Reading an antibody interface with a RelE/StbE family toxin

The target is a bacterial mRNA interferase toxin of the RelE/StbE family, from a type II toxin-antitoxin system: MMNIRFHKNFEKQYKKLKKREQKKVQERLELFLKNPFNSQLNNHSLKGRYTDYRSINITGDLRAIYKFISEEECIFVVVDSHSNLYS

The starting binder is an antibody Fv: VH: EVQLVESGGGLVQPGRSLRLSCTASGFTSIAQTMDWVRQAPGKGLEWVAEIIGLIRLIHTEYAESVKGRFTISRDDSKSIVYLQMNSLRTEDTALYYCTRQQLFRGSNDTHSGMDVWGKGTTVTVSS VL: DIQMTQSPSSVSASVGDRVTITCRASQSVRDDLNWYQQKPGKAPKLLIYKASSLHSGVPSRFSGSGSGTDFTLTISSLQPEDFASYFCQQDDGKVMTFGGGTKVEME

The predicted pose of the binder on its target:
């Protein structure tokens, strides 16, 4: 089973989310734990300032950014809107 | 199968404290959204408190009637959810249920419903 | 807080009857409305989520409809096991509120 860690920035951004969005993050992380590459997650590598990181979809707009620390461990660093991440 | 067992209820005087425990079994995820719901004798259901989130990403919400007096918390290593009830009042007398929210997936939203309930533990606040 | 007004408070019915229960919110809750069944001495059981979606294992004679402020639970043909109390519940993203309940009892 993949071990998930959370960067303090992710924790800060998560606490600012609406209750409904927090529940969606929880649901998507449960999918991620079962299969990180579940098609609903749109798990893909990133470029630019997030080179070496990956993205999964939380909502149509909300994204979670993470990277692998090892084969069995990853760290989530950002949860924010697509527009904020790429503008 | 998820099962929830509440404990810690009893008879107490107004102004005193109790701590309720909800032991969960059959969980396959790190954390579940968990709630306390109470039912006074012969009355309807009243939501009390909610705890949402994974380890270190905890968010809590409270009904206005208990805010400042009750605290919901969890120990994920033991699969236990707590309700600390301080400054108890006679109107807190009820059967207290622990419940889990099932998350129902959607593309942009997640809906939820309380699909697993314990049998409840009785709290009686009386002089 | 959002008030949930449920009616009727009770209904006497016979097996085979169509039973309709209504729930009105004091302000819009979109489709974030659930229905629960509770038999005497038992914990509640989830019937319907998202106003109209049947929870797993719930018979198709149960249906839910509505959005916004007005919601309906219908039992198309009452069965002996359906004599119980029914509660609506809203979750609009902050607090949750239950309706006062409707007791469906044998005529």
């Amino acid at each position: 089973m993949m071990n998930i860690r959370f960067h303090k920035n992710f924790e800060k951004q998560y606490k600012k989310l609406k209750k409904r969005e927090q529940k969606k993050v929880q649901e998507r992380l449960e999918l991620f734990l079962k299969n990180p590459f579940n098609s609903q997650l749109n798990n893909h590598s990133l470029k630019g300032r997030y080179t070496d990181y990956r993205s999964i979809n939380i909502t149509g707009d909300l994204r979670a950014i993470y990277k692998f620390i090892s084969e069995e461990e990853c760290i989530f660093v950002v949860v924010d809107s697509h527009s904020n991440l790429y503008s | 199968e998820v099962q929830l067992v509440e404990s810690g209820g009893g008879l107490v005087q107004p102004g005193r404290s109790l701590r309720l425990s909800c032991t969960a079994s059959g969980f396959t995820s790190i954390a579940q959204t968990m709630d306390w719901v109470r039912q006074a004798p012969g009355k309807g259901l009243e939501w009390v408190a909610e705890i949402i989130g994974l380890i270190r990403l905890i968010h809590t919400e409270y009904a206005e009637s208990v805010k400042g007096r009750f605290t919901i918390s969890r120990d994920d290593s033991k699969s236990i959810v707590y309700l600390q009830m301080n400054s108890l009042r006679t109107e807190d007398t009820a059967l207290y249920y622990c419940t889990r929210q099932q998350l129902f997936r959607g593309s942009n939203d997640t809906h939820s419903g309380m699909d697993v309930w314990g049998k409840g533990t009785t709290v009686t606040v009386s002089s | 807080d959002i008030q949930m007004t449920q009616s009727p408070s009770s209904v006497s019915a016979s097996v085979g009857d169509r039973v309709t229960i209504t729930c009105r919110a004091s302000q819009s809750v979109r489709d974030d409305l659930n229905w629960y069944q509770q038999k005497p001495g038992k914990a509640p059981k989830l019937l319907i989520y998202k106003a109209s979606s049947l929870h797993s294992g719930v018979p198709s004679r149960f249906s839910g409809s509505g959005s916004g402020t007005d919601f309906t639970l219908t039992i198309s043909s009452l069965q002996p096991e359906d004599f119980a109390s029914y509660f609506c519940q809203q979750d609009d993203g902050k607090v949750m509120t239950f309706g006062g309940g409707t007791k469906v009892e044998m005529e």

Binder residues carry the prefix H: for the heavy chain or L: for the light chain, and target residues have no prefix. Numbering is sequential along each chain and follows no antibody scheme.

The site is mostly helical. In the starting model, CDR-H2 lies against a hydrophobic patch formed by F6, F10, Y14 and L29. The basic residues K19, R20 and K23 meet acidic side chains from both binder chains, while CDR-H1 and CDR-H3 cover a polar stretch around Q26, E27 and E30.

Every structure and outcome here comes from computation, with nothing measured in a lab. Each mutant is compared with the template, meaning the best design so far.

Mutant 1. Do R to S at position H:56 and S to V at position H:107 sacrifice binding strength?

Result: Yes, predicted strength falls, and the template stays. H:R56 forms a salt bridge with E11 that serine cannot make, while H:S107 only grazes the target. The mutant has no reliable pose, and neither replacement can be blamed alone.

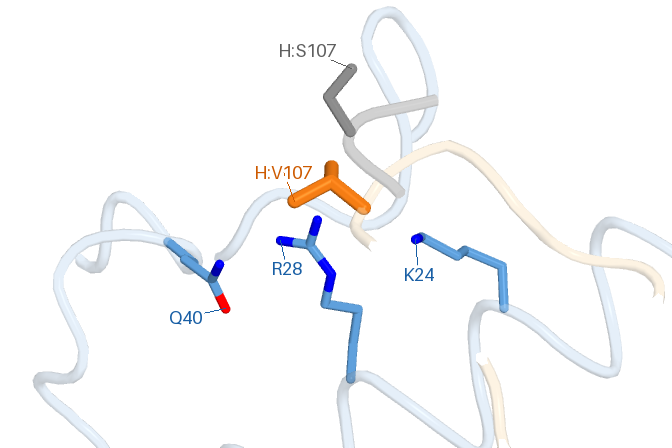
S to V at position H:107, with the old side chain gray, the new one orange, and target residues K24, R28 and Q40 blue. Each close-up shows one of several predicted models, with close polar atoms joined by dashes; only those that persist from model to model count as bonds in the text.

Mutant 2. If G to N at position H:106 goes into the binder, is the complex more or less stable?

Result: About equally stable, as modelled, so glycine stays. H:G106 hydrogen-bonds to K24 through its backbone. Asparagine could in principle do the same, but its placement is too uncertain to tell.

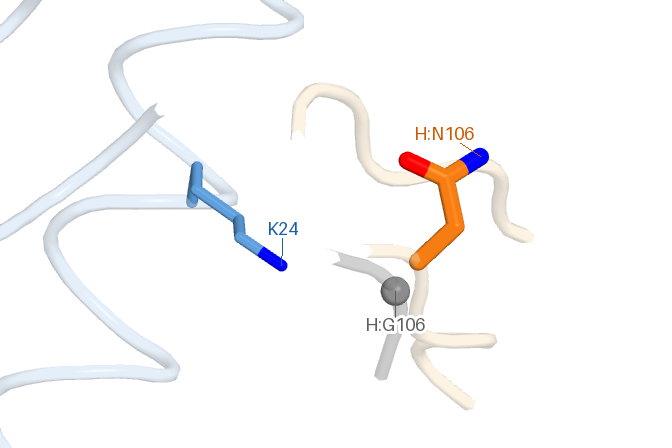
G to N at position H:106, beside target K24.

Mutant 3. Imagine a binder that differs from the template only by D to Y at position L:92. How does its affinity compare?

Result: Predicted affinity is higher, and this becomes the template. L:D92 only brushes R20, and the tyrosine has no steady contact in this model. Elsewhere, H:H111 gains packing and a hydrogen bond with R20, H:L103 shifts from Q26 to K23, and H:G106 loses its bond to K24. The benefit may therefore be indirect.

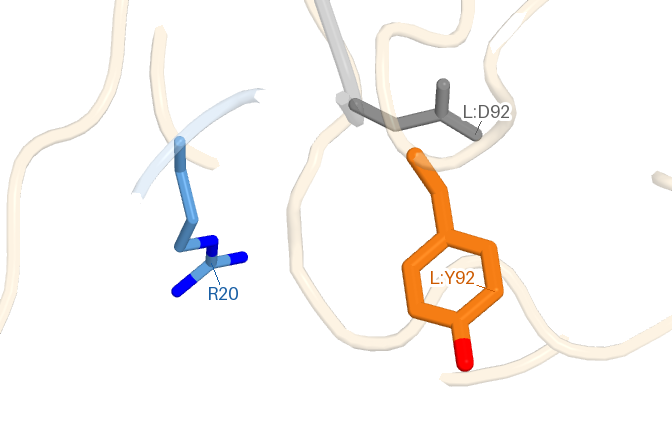
D to Y at position L:92, beside target R20.

Mutant 4. Suppose R to A at position H:105 is introduced. What happens to binding?

Result: It is predicted to weaken greatly, so arginine stays. In CDR-H3, H:R105 rests against E27 and forms a salt bridge with it. Alanine gives up both reach and charge, and with no dependable pose this mutant cannot show which matters more.

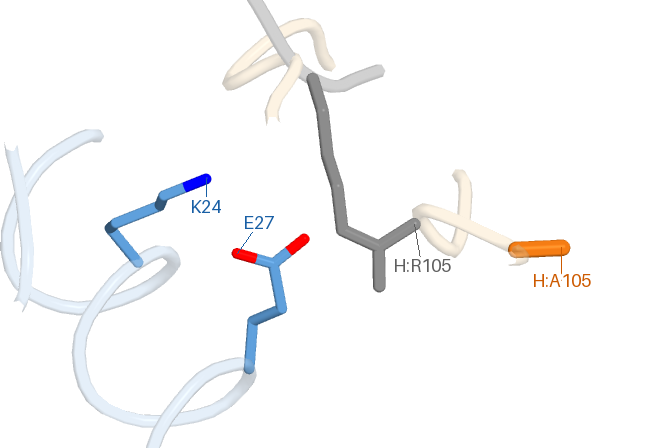
R to A at position H:105, laid onto the earlier design's pose, with target K24 and E27.

Mutant 5. Does S to D at position H:112 sacrifice binding strength?

Result: Yes, predicted strength drops sharply, and serine stays. H:S112 hydrogen-bonds to K23. An aspartate might seem a natural partner for that lysine, yet the mutant cannot be placed with confidence. K23 already pairs with L:D91, so another carboxylate may crowd an acidic part of the binder.

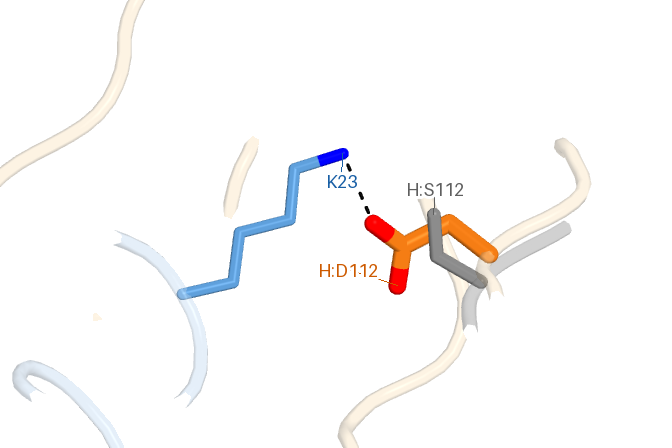
S to D at position H:112, beside target K23.

Mutant 6. If S to D at position H:29 and K to H at position L:94 go in together, is the complex more or less stable?

Result: More stable in the prediction, and both enter the template. Neither residue at H:29 holds a steady contact here. L:K94 barely reaches K15 and K19, whereas histidine packs against K19, perhaps helped by carrying less positive charge. Other contacts shift too: H:T110 gains packing on E27, and H:Q101 loses its hydrogen bond to K23. The credit belongs to the pair.

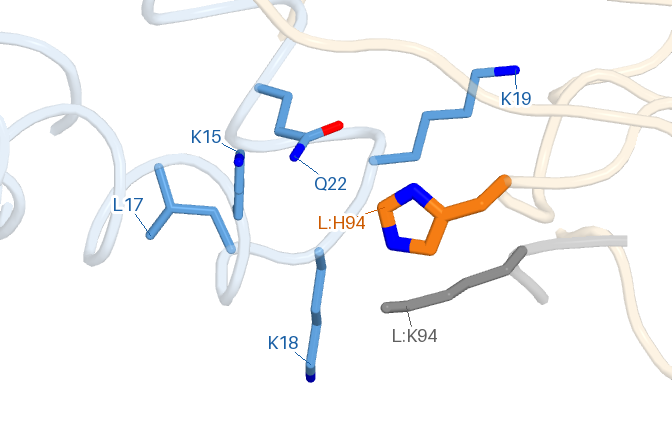
K to H at position L:94, with target K15, L17, K18, K19 and Q22.

Mutant 7. Imagine the template with only L to K at position H:103. How does its affinity compare?

Result: Computed affinity is far lower, so leucine stays. H:L103 lies against Q26 and E27, and the lysine mutant yields no trustworthy pose. Despite the nearby glutamate, this spot seems to call for nonpolar packing, and burying a charge there may be costly.

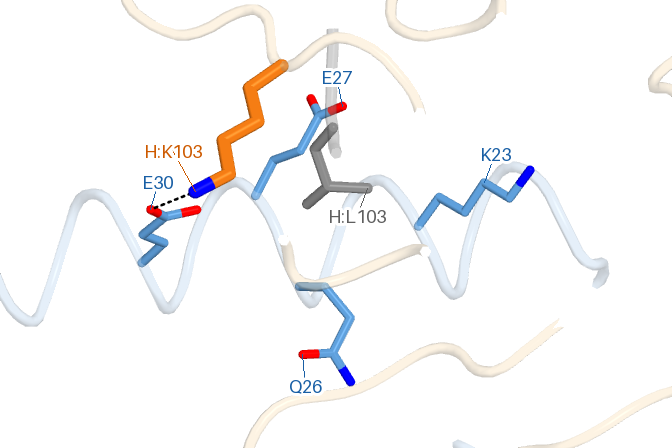
L to K at position H:103, with target K23, Q26, E27 and E30.

Mutant 8. Suppose R to A at position H:105 is introduced into the present template. What happens to binding?

Result: It is expected to weaken severely, and the template stands. Here H:R105 hydrogen-bonds to Q40 as well as packing and pairing with E27. These contacts apparently outweigh its closeness to the positive R28. The alanine mutant again lacks a reliable pose.

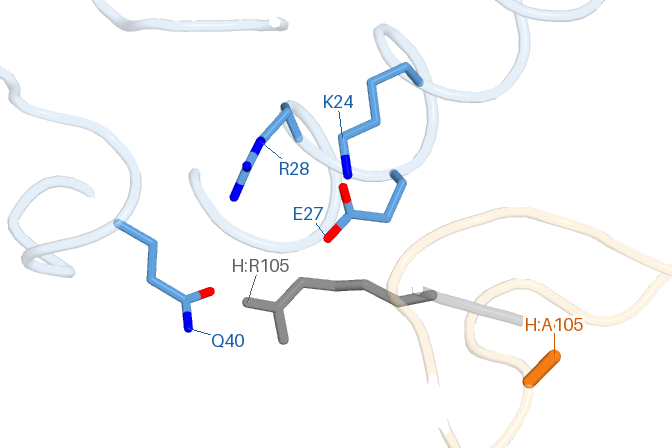
R to A at position H:105, laid onto the earlier design's pose, with target K24, E27, R28 and Q40.

Mutant 9. Does T to A at position H:33 sacrifice binding strength?

Result: Yes, the predicted loss is large, so threonine stays. In CDR-H1, H:T33 hydrogen-bonds to Q26, while alanine has no hydroxyl and makes no steady contact. Packing of H:L103 on E27 and L:R30 on R20 also disappears. New hydrogen bonds from H:Q32 to E30 and from the H:L54 backbone to Q26 do not seem to compensate.

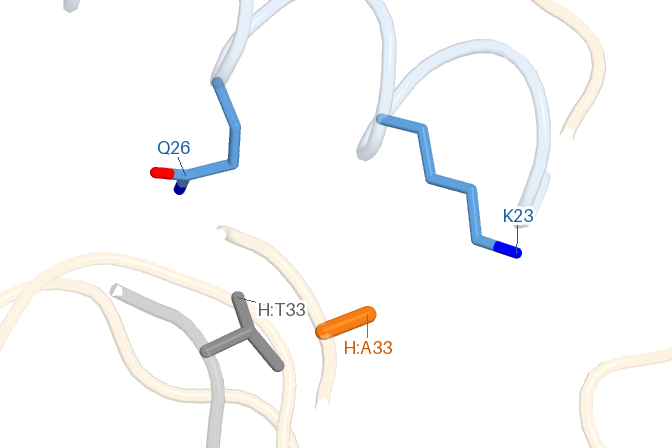
T to A at position H:33, with target K23 and Q26.

Mutant 10. If H to D at position H:59 and R to Y at position H:105 go in, is the complex more or less stable?

Result: Less stable, as computed, and neither is kept. H:H59 packs against Y14 and K15, which the shorter aspartate only skims. H:Y105 still lies on E27 and bonds to E30, but lacks arginine's salt bridge and its bond to Q40. This pair alone cannot assign the loss.

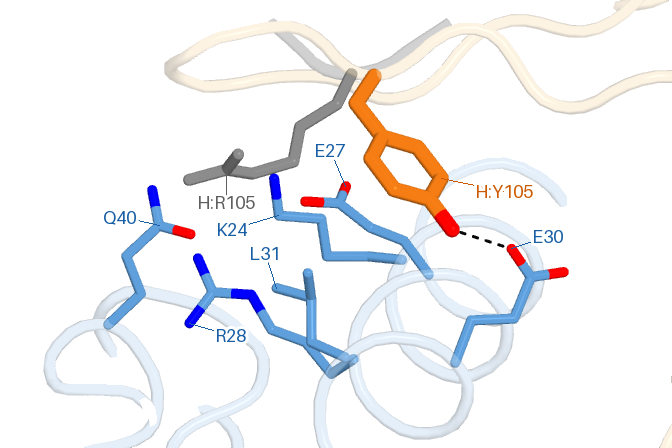
R to Y at position H:105, with target K24, E27, R28, E30, L31 and Q40.

Mutant 11. Imagine a version differing only by G to S at position H:53. How does its affinity compare?

Result: Modelled affinity is higher, and this becomes the template. Neither residue contacts the target steadily, but the neighbours gain packing, H:L54 on Y14 and H:I55 on F6, while H:T110 leaves E27. Serine is less flexible than glycine and may steady CDR-H2 against the hydrophobic patch.

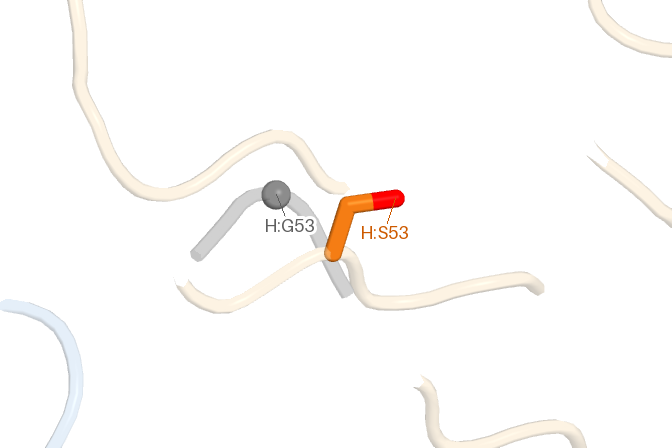
G to S at position H:53, with no target residue close enough to draw.

Mutant 12. Suppose N to Y at position H:108 is introduced. What happens to binding?

Result: It is predicted to become much weaker, so asparagine stays. H:N108 makes only glancing contact with K24, and the mutant's pose is uncertain, so the contacts do not explain the loss. A bulky ring may disturb the shape of CDR-H3.

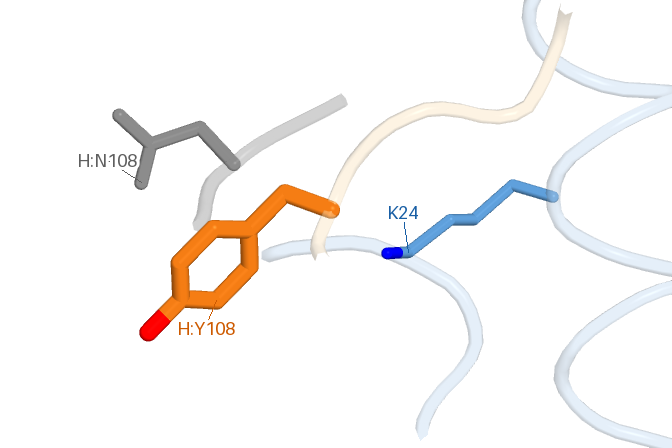
N to Y at position H:108, laid onto the earlier design's pose, with target K24.

Mutant 13. Does Y to R at position L:92 sacrifice binding strength?

Result: Yes, modelled strength declines, and tyrosine stays. In this template L:Y92 packs against R20, whereas arginine puts a like charge beside it. The H:E50 salt bridge to K19 and the packing of L:D32 on R20 are also lost. A neutral ring seems to suit this position better than either charged residue tried.

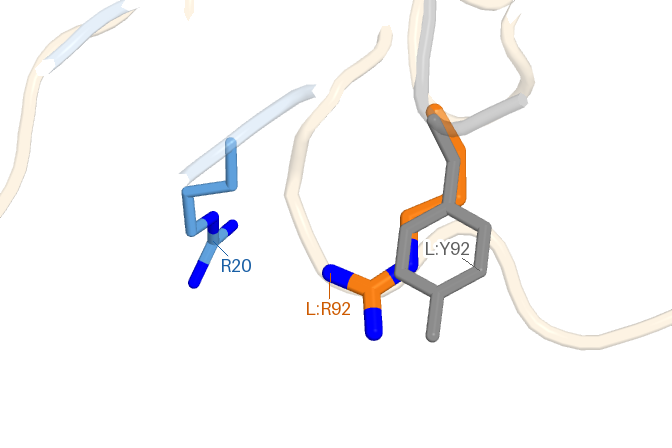
Y to R at position L:92, beside target R20.

Mutant 14. If R to Y at position H:105 goes in alone, is the complex more or less stable?

Result: About equally stable by prediction, so arginine stays. Tyrosine gives up the E27 salt bridge and the Q40 bond, but packs against E27 and E30, hydrogen-bonds to E30, and removes a positive charge near K24 and R28. Charge thus appears dispensable here. This also points to H:D59 as the likely liability in mutant 10, although the templates differ.

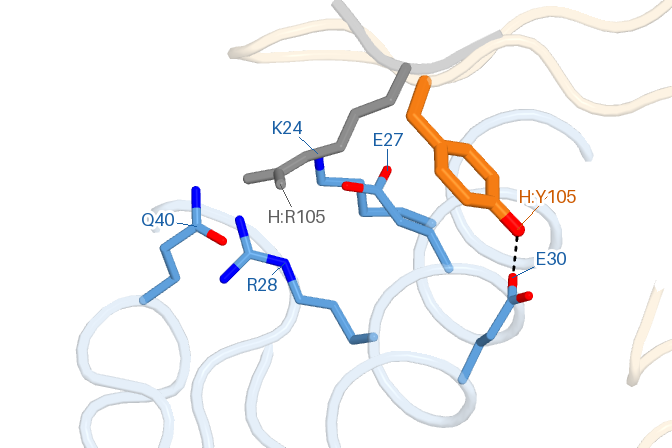
R to Y at position H:105, with target K24, E27, R28, E30 and Q40.

Mutant 15. Imagine the current template with only R to A at position H:105. How does its affinity compare?

Result: Predicted affinity is far lower, and the template stands. Alanine still touches E27 but loses the salt bridge and the Q40 bond, and H:H59 comes off Y14. Since tyrosine is tolerated, the need is probably for a large side chain that can both pack and make polar contacts.

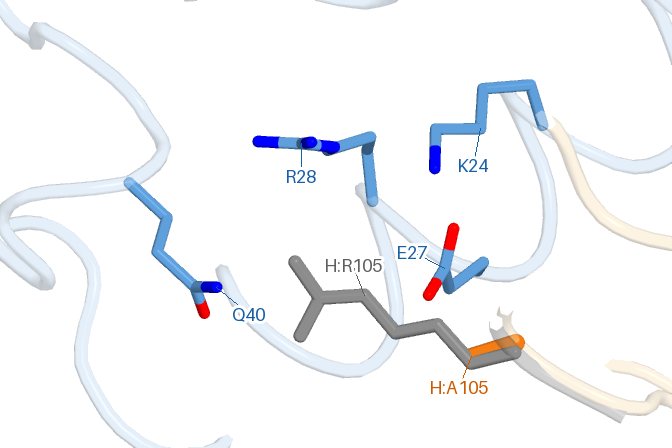
R to A at position H:105, with target K24, E27, R28 and Q40.

Mutant 16. Suppose T to N at position H:33 and E to Y at position H:50 are introduced. What happens to binding?

Result: Little change is predicted, and neither is kept. H:T33 only grazes Q26 in this template, while asparagine hydrogen-bonds to it. H:Y50 trades the K19 salt bridge for faint contact with K19 and Q22, and H:H59 loses its packing on Y14. Gains and losses may cancel, or both replacements may be nearly neutral.

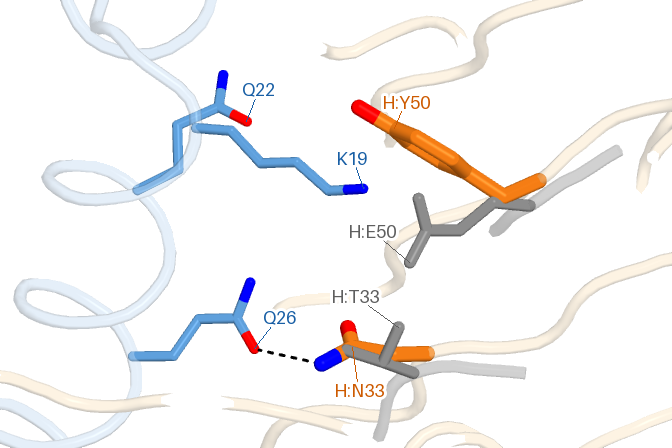
T to N at position H:33 and E to Y at position H:50, with target K19, Q22 and Q26.

Mutant 17. Does A to P at position H:31 sacrifice binding strength?

Result: No, predicted strength is roughly preserved, and alanine stays. H:A31 rests on Q26, while proline has no steady contact. H:Q32 gains a hydrogen bond to E30, and H:E50 loses its salt bridge to K19. The alanine's own contact seems either minor or replaceable.

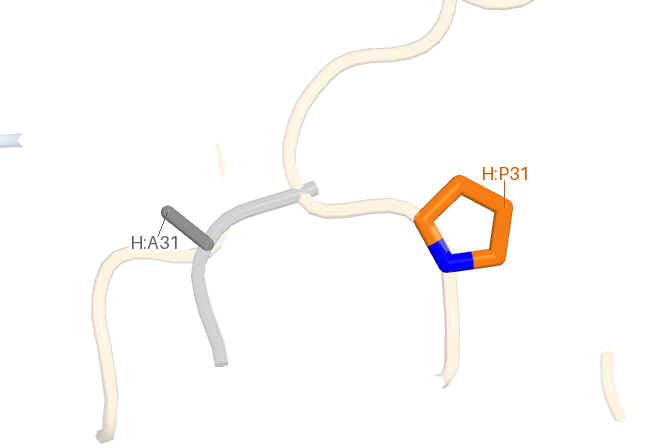
A to P at position H:31, with the old binder laid onto the new pose and no target residue close enough to draw.

Mutant 18. If L to F at position H:57 goes into the binder, is the complex more or less stable?

Result: About equally stable in the model, so leucine stays. Both side chains pack against F6, E11 and Y14, and phenylalanine exchanges F10 for K15. The patch appears to accept either hydrophobic shape without rewarding extra bulk.

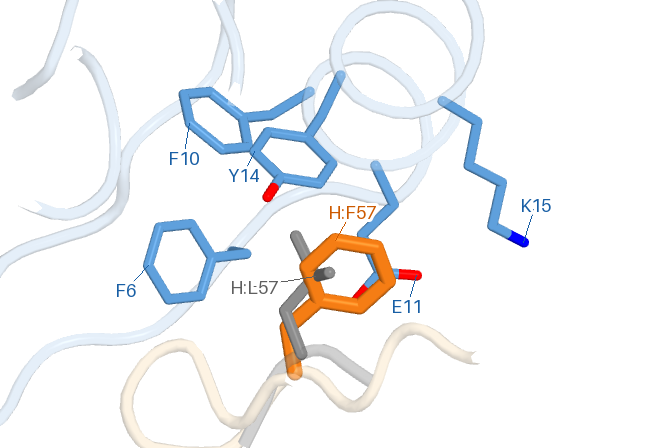
L to F at position H:57, with target F6, F10, E11, Y14 and K15.

The best design overall is mutant 11: VH: EVQLVESGGGLVQPGRSLRLSCTASGFTDIAQTMDWVRQAPGKGLEWVAEIISLIRLIHTEYAESVKGRFTISRDDSKSIVYLQMNSLRTEDTALYYCTRQQLFRGSNDTHSGMDVWGKGTTVTVSS VL: DIQMTQSPSSVSASVGDRVTITCRASQSVRDDLNWYQQKPGKAPKLLIYKASSLHSGVPSRFSGSGSGTDFTLTISSLQPEDFASYFCQQDYGHVMTFGGGTKVEME

It carries S to D at position H:29, G to S at position H:53, D to Y at position L:92 and K to H at position L:94. It is predicted to bind far better than the start, with a confidently modelled interface.

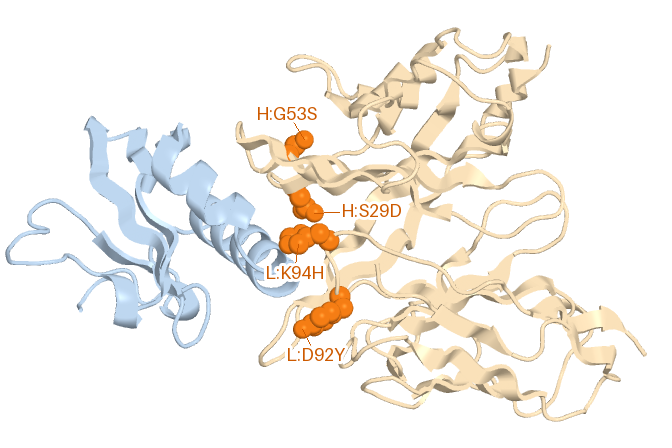
The whole final complex, with the target pale blue, the binder pale orange, and side chains that differ from the start as orange spheres.

What does this target want from a binder? At the patch around F6 and Y14, the predictions favor hydrophobic side chains at H:54, H:55 and H:57, where leucine or phenylalanine serves at H:57. They prefer serine to glycine at H:53, and probably histidine to aspartate at H:59.

Along Q26 and E27, they favor leucine at H:103, a large residue capable of hydrogen bonding, such as arginine or tyrosine, at H:105, and a small polar side chain at H:33. Around K19, R20 and K23, the best model combines salt bridges from H:E50, H:D109, L:D31, L:D32 and L:D91 with a hydrogen bond from H:S112 and ring packing from L:Y92 and L:H94, the latter tested only alongside H:D29.

The predictions argue against alanine at H:33 or H:105, tyrosine at H:108 and arginine at L:92. They also warn against adding a charge merely because its opposite lies nearby, since lysine at H:103 and aspartate at H:112 both fare far worse than the neutral residues they replace.